# Interface edits in a nanobody against a DUF1491 family protein

The target is a DUF1491 family protein from Rhodobacterales, possibly a single domain of it, with the sequence: MTRLVTEFWVHAYIKRLELQNISAYVIAHGDNTAGAVLVKVATLDGQARLMHRSYDLQNGDLSWNELSSGIESDVDALIAKQRSFDPDLWVIEVESSSGKHLLGKD

Its site spans strands, a helix and adjoining loops. The starting binder is this nanobody: ELQLVESGGGLVQAGGSLTVSCAASGRAISTYAMAWSRQAPGKERELVAGISVSGNTLYADTVKGRFTISRDNAKNTLYLQMNSLKPEDTAMYYCAASAGLLSDTLSTYQYWGQGTQVTVSG

Here is the predicted structure of the unmutated complex.
């Protein structure tokens, strides 16, 4: 299975969100080729979810799992901690009152 | 399924050096953040070192400057070079992997090996 380099995946993802009228933007620009990706889904009520990319153990397919959720400021603090460990990390903020995020399920 | 097997542990004199290895199979490690943790007798498991997919590294303060994590994606193997070893480095050393995310938090890592014992005498 051919996988997109991270930069192309990020730009394609943001474009898909724009086509659904969902605001999204890059908080942290990571490594273009192989940077890890976090997606913050802010539901605009003071809450957020933080999603990370992982691979299915049995079939190798890409999937997205929730790393954390709760008060947006707590999620932001976790993002800051993760960025301190890995400057090649991509972080995307998705502003979606419904919680719709288009990660692997839409 | 990604499987991890550690080797290279043993008895070493204080001040000495040792390299432990983690052979991976079932999946290529090239898309994983990798880490070493350790558990000393009577203590909780702690992260020792981690390395991101792109090669960025993280070290516990207690080993910084003495230990070096590295990966060889072609051999599907993770390494930990341990220098200036101290008796307090005595522990079971475990290899771990996470799908892309480097972290100092052990619950981030989904794949774990069985461990290799490192004993530092003296």
């Amino acid at each position: 299975m051919t996988r997109l380099v991270t930069e192309f995946w990020v730009h394609a993802y943001i474009k898909r969100l724009e086509l659904q009228n969902i605001s999204a933007y890059v908080i942290a620009h990571g490594d273009n080729t192989a940077g890890a990706v976090l997606v913050k889904v802010a539901t605009l009520d003071g809450q957020a979810r933080l999603m990370h990319r992982s691979y299915d153990l049995q079939n190798g397919d890409l999937s997205w799992n929730e790393l954390s959720s709760g008060i947006e400021s707590d999620v932001d603090a976790l993002i800051a901690k993760q960025r301190s460990f890995d400057p090649d990390l991509w972080v995307i903020e998705v502003e979606s009152s419904s919680g719709k995020h288009l990660l692997g399920k839409d | 399924e990604l499987q991890l097997v550690e080797s290279g542990g043993g008895l070493v004199q204080a001040g000495g050096s040792l390299t432990v290895s983690c052979a991976a199979s079932g999946r290529a490690i090239s898309t994983y953040a990798m880490a070493w943790s350790r558990q000393a007798p009577g203590k909780e498991r702690e992260l020792v070192a981690g390395i991101s997919v792109s090669g960025n590294t993280l070290y516990a303060d207690t080993v910084k400057g003495r230990f070096t994590i590295s990966r060889d994606n072609a051999k599907n193997t993770l390494y930990l070079q341990m220098n200036s070893l101290k008796p307090e480095d005595t522990a079971m050393y475990y290899c771990a992997a996470s799908a892309g995310l480097l972290s100092d938090t052990l619950s981030t890592y989904q794949y774990w090996g069985q461990g290799t014992q490192v004993t530092v005498s003296g």

The target's strands contribute L38, H52 to Y55 and L67, its helix K81, Q82 and F85, and the following loop D86, P87 and D88. Numbering is sequential along each chain and follows no antibody scheme. All complexes are computed models, and the outcomes drawn from them are predictions rather than measurements.

## Step 1: S52P/L102R

With the starting design as the baseline, S52P/L102R is predicted to be harmful. Binder S52 in CDR2 grazes target D86, and binder L102 in CDR3 grazes target Q82, F85 and D86. The variant cannot be placed reliably, so its contacts and each edit's share are unknown.

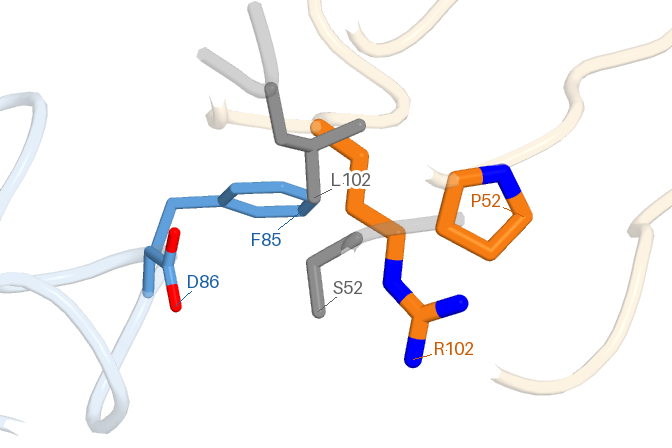
S52P/L102R beside target F85 and D86, with old side chains gray, new ones orange and target residues blue. Each close-up shows one of several predicted models, with close polar atoms joined by dashes; the text counts only contacts that most of the models share.

## Step 2: G100L/S103Q

The CDR3 pair G100L/S103Q is also predicted to be harmful. In the baseline, G100 lightly touches target A36, and S103 target Q82 and F85. Larger side chains may crowd the loop, but there is no dependable model to confirm this.

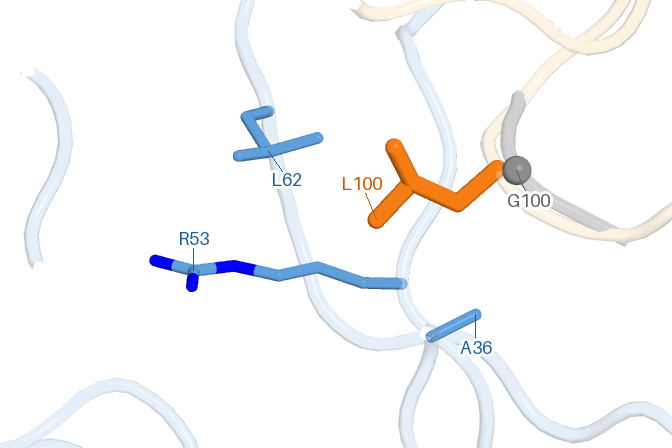
G100L with target A36, R53 and L62.

## Step 3: S52H/N56I

For S52H/N56I in CDR2, the predicted effect is harmful. S52 only brushes target D86, whereas N56 hydrogen-bonds to target D86 and D88 and rests on P87. Isoleucine's side chain cannot form those bonds, a plausible cost, though the new pose is uncertain and S52H may contribute.

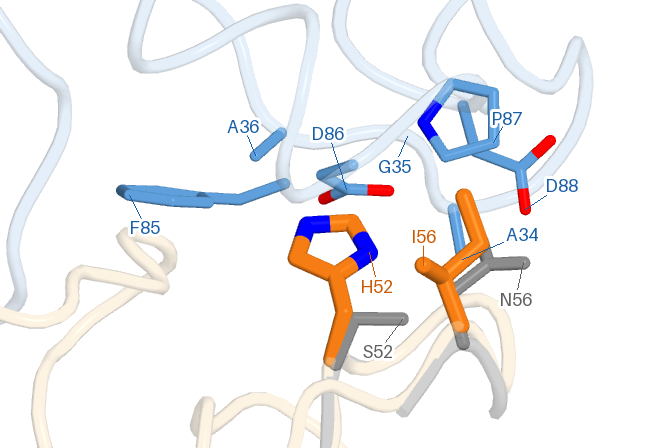
S52H/N56I laid onto the earlier design's pose, near target A34 to A36 and F85 to D88.

## Step 4: D104G

D104G in CDR3 is predicted to be harmful. The aspartate forms a salt bridge with target K81 and lies against F85. No reliable complex emerges with glycine, which suggests that this side chain helps anchor the loop on the helix.

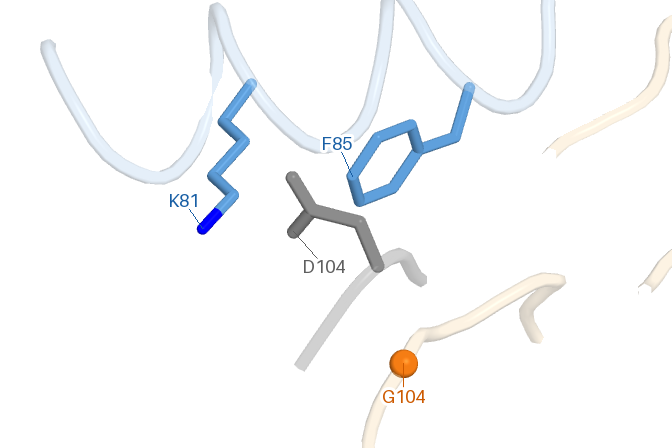
D104G with target K81 and F85.

## Step 5: A99S/L101Q

Modeling rates A99S/L101Q in CDR3 as harmful. Binder A99 sits against target S54, and binder L101 against target L38. Polar replacements may suit this packing poorly, but the variant's placement is unresolved and the edits cannot be separated.

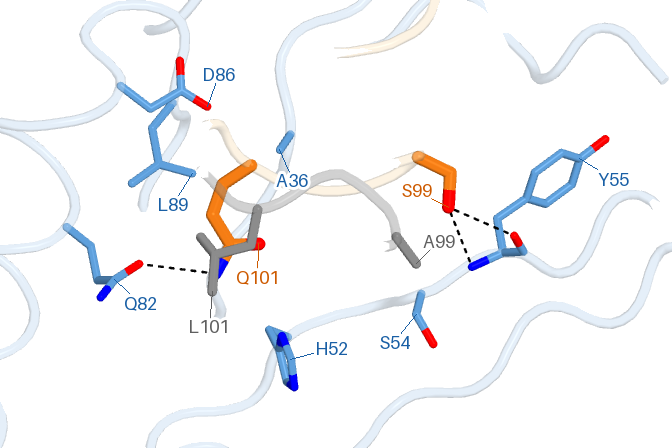
A99S/L101Q amid target residues including H52, S54 and Y55.

## Step 6: N56R

N56R is predicted to be harmful, although it offers a positive charge to target D86 and D88. Asparagine hydrogen-bonds to both, while arginine yields no trustworthy pose. Side-chain length and bonding geometry may matter more here than charge.

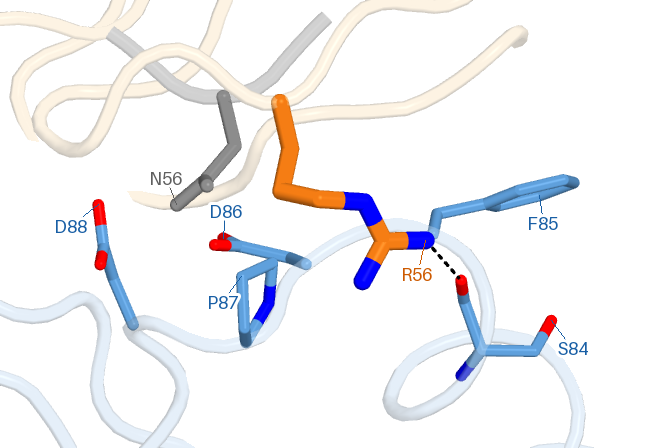
N56R beside target S84 to D88.

## Step 7: T108V

T108V in CDR3 is predicted to be strongly helpful and enters the baseline. Threonine has no persistent target contact, and valine only grazes target L67. Elsewhere, binder Y32 and A99 gain packing against target Y55, and binder Q110 gains a hydrogen bond to its backbone. Swapping a hydroxyl for a methyl group may settle the loop against the strands, making the benefit largely indirect.

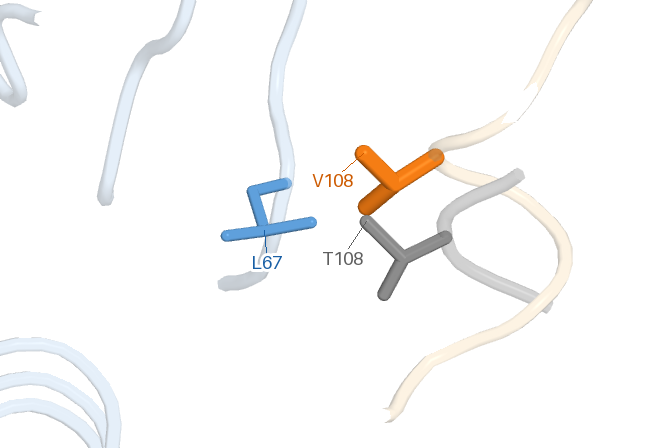
T108V beside target L67.

## Step 8: L101Y/Q110N

Against the new baseline, L101Y/Q110N is predicted to be very harmful. Tyrosine keeps leucine's contacts with target L38 and H52, adds A36, Q82 and L89, and hydrogen-bonds to H52. Binder L102 also gains contacts with target D86.

However, the shorter N110 gives up target S54, L57 and the backbone bond to Y55, keeping only its packing on Y55. Binder Y32 leaves target Y55, and binder N56 loses both hydrogen bonds. The added contacts appear to come at the expense of established ones, and either edit could be responsible.

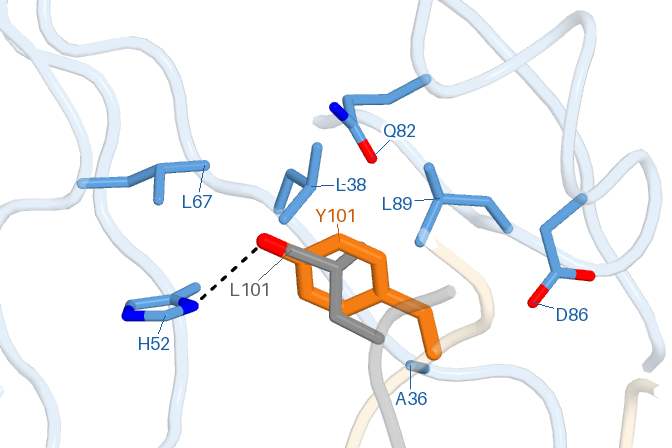
L101Y amid target residues including L38, H52, Q82 and L89.

## Step 9: L58K

L58K in CDR2 is predicted to be harmless but no improvement, so it is not kept. Both side chains lie against target F85, lysine presumably through its aliphatic stem. Gains elsewhere, such as binder L47 on target F85, may offset losses such as the bond from binder N56 to target D86.

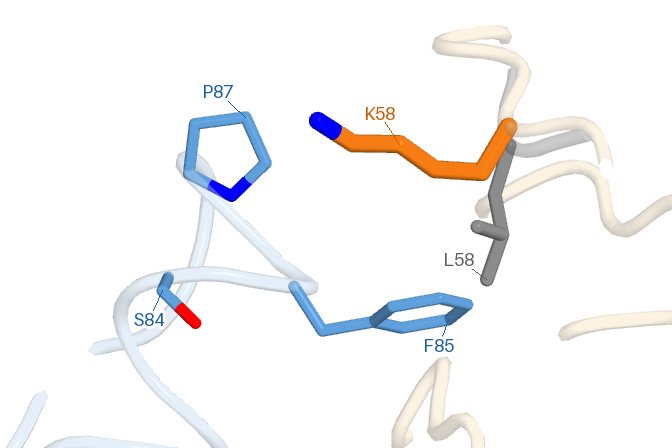
L58K with target S84, F85 and P87, the old binder laid onto the new pose.

## Step 10: N56H

The prediction for N56H is neutral, and the baseline retains asparagine. Histidine still touches target P87 and hydrogen-bonds to D88, but drops the bond to D86. A fairly compact donor that reaches target D88 may be sufficient.

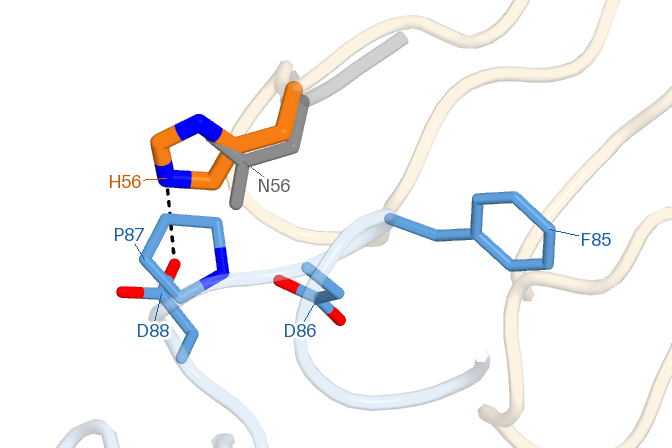
N56H beside target F85 to D88.

## Step 11: Q110D

Q110D in CDR3 is predicted to be helpful and is carried forward. Aspartate preserves the packing against target S54 and Y55 and the bond to the Y55 backbone, while losing L57. A carboxylate may accept that bond more favorably, but the contacts alone do not explain the gain.

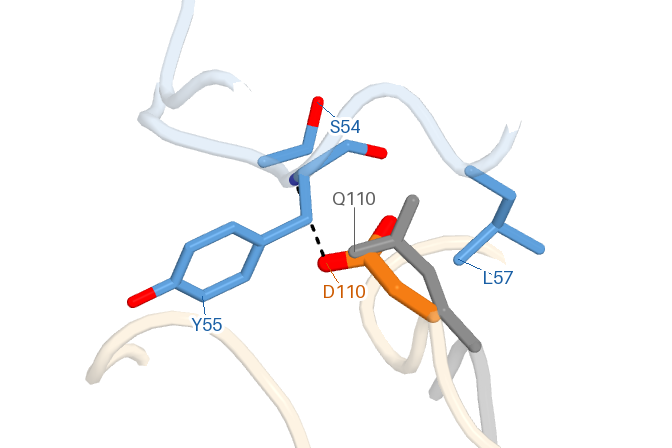
Q110D with target S54, Y55 and L57.

## Step 12: S54G/S103T

Together, S54G/S103T are predicted to be helpful, and both join the baseline. In CDR2, glycine gives up serine's hydrogen bond to target D88 and barely reaches it. In CDR3, threonine keeps serine's bond to target Q82. Binder T105 now meets target L67, and binder V108 meets target H52. The branched threonine may steady the loop, though neither edit can be credited alone.

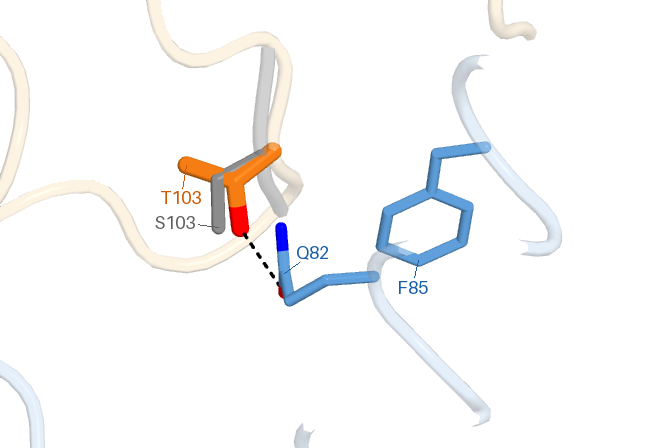
S103T with target Q82 and F85.

## Step 13: V108M

V108M is predicted to be strongly harmful. Methionine retains valine's contact with target H52 and adds L67. Meanwhile binder R27 loses its bond to the target G60 backbone, and binder Y32 and A99 part from target Y55 and R53, respectively. The longer chain may shift the binder on the strands.

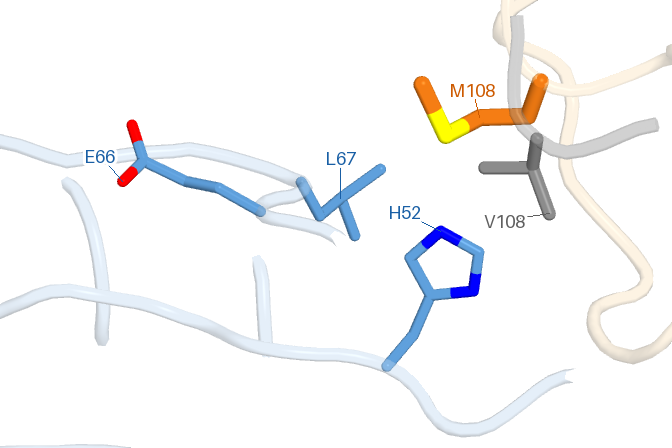
V108M with target H52, E66 and L67.

## Step 14: L101Y

On its own, L101Y is predicted to be very harmful. The ring again adds target A36 and L89 to leucine's L38 and H52, with a hydrogen bond to H52. Yet binder A99 loses target R53 and S54, and binder N56 loses its bond to target D86. Tyrosine seems too bulky to fit without displacing its neighbors.

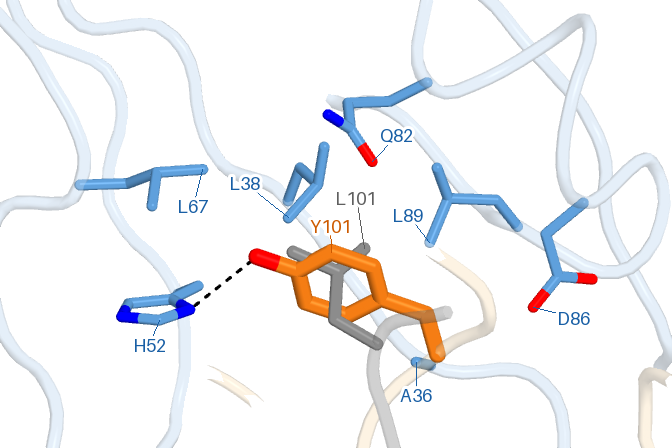
L101Y amid target residues including A36, L38, H52 and L89.

## Step 15: T103Y

A large harmful effect is predicted for T103Y. Tyrosine trades the hydrogen bond to target Q82 for packing against L67, L78 and Q82, and binder T105 loses target L67. Added surface apparently cannot replace a small, well-placed hydroxyl.

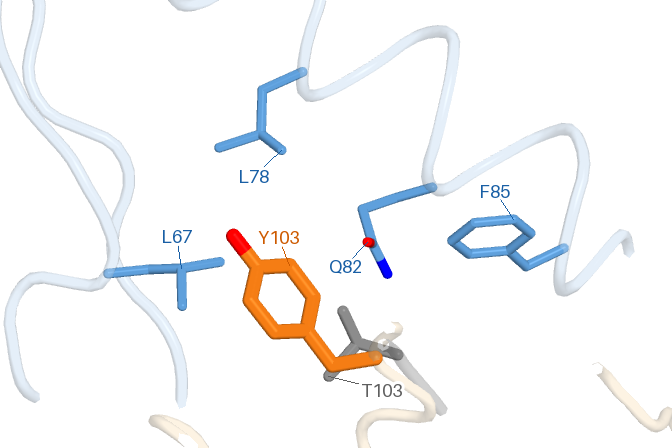
T103Y with target L67, L78, Q82 and F85.

## Step 16: L101V

L101V is predicted to be highly harmful. Valine still touches target L38 but no longer reaches H52. Taken with tyrosine, this suggests a hydrophobic pocket closely matched to leucine's size.

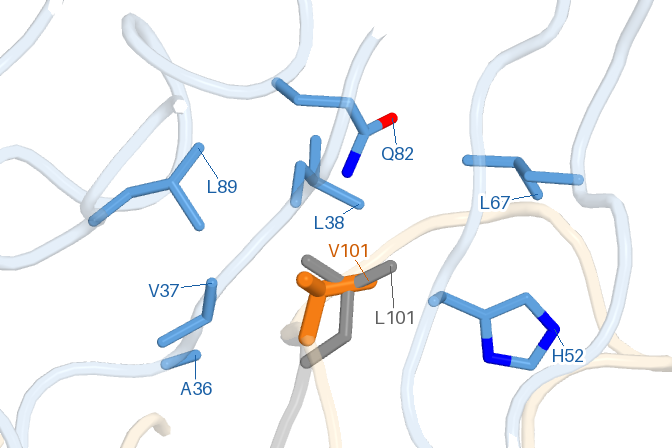
L101V amid target residues including L38 and H52.

## The resulting design

The best design carries S54G/S103T/T108V/Q110D. It has a confidently modeled interface and is predicted to be far better than the start. Its sequence is: ELQLVESGGGLVQAGGSLTVSCAASGRAISTYAMAWSRQAPGKERELVAGISVGGNTLYADTVKGRFTISRDNAKNTLYLQMNSLKPEDTAMYYCAASAGLLTDTLSVYDYWGQGTQVTVSG

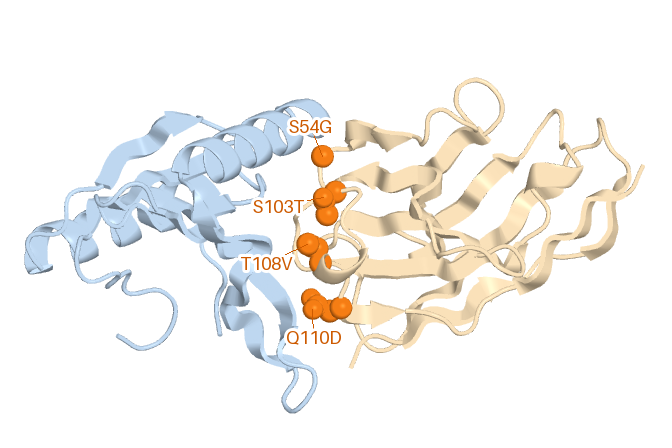
The whole final complex, with the target pale blue, the binder pale orange and side chains that differ from the start as orange spheres.

## What this target wants from a binder

The predictions favor a CDR3 that bridges the target's strands and helix with closely sized side chains. On the strands, they favor leucine at binder position 101 against target L38 and H52, valine at 108 beside target H52, and aspartate at 110 bonding to the target Y55 backbone. Binder Y32, A99 and Y111 gather around the same tyrosine. On the helix, binder T103 supplies a small hydrogen-bonding group for target Q82, and binder D104 a negative charge for target K81.

CDR2 appears more tolerant. Binder position 56 accepts asparagine or histidine facing target D88, and position 58 accepts leucine or lysine against target F85.

The predictions disfavor arginine at binder position 56, removing the acid at 104, shortening 101 to valine, and adding bulk at 101, 103 or 108. Each of the larger residues tried alone at those three positions touches more of the target locally while contacts elsewhere are lost.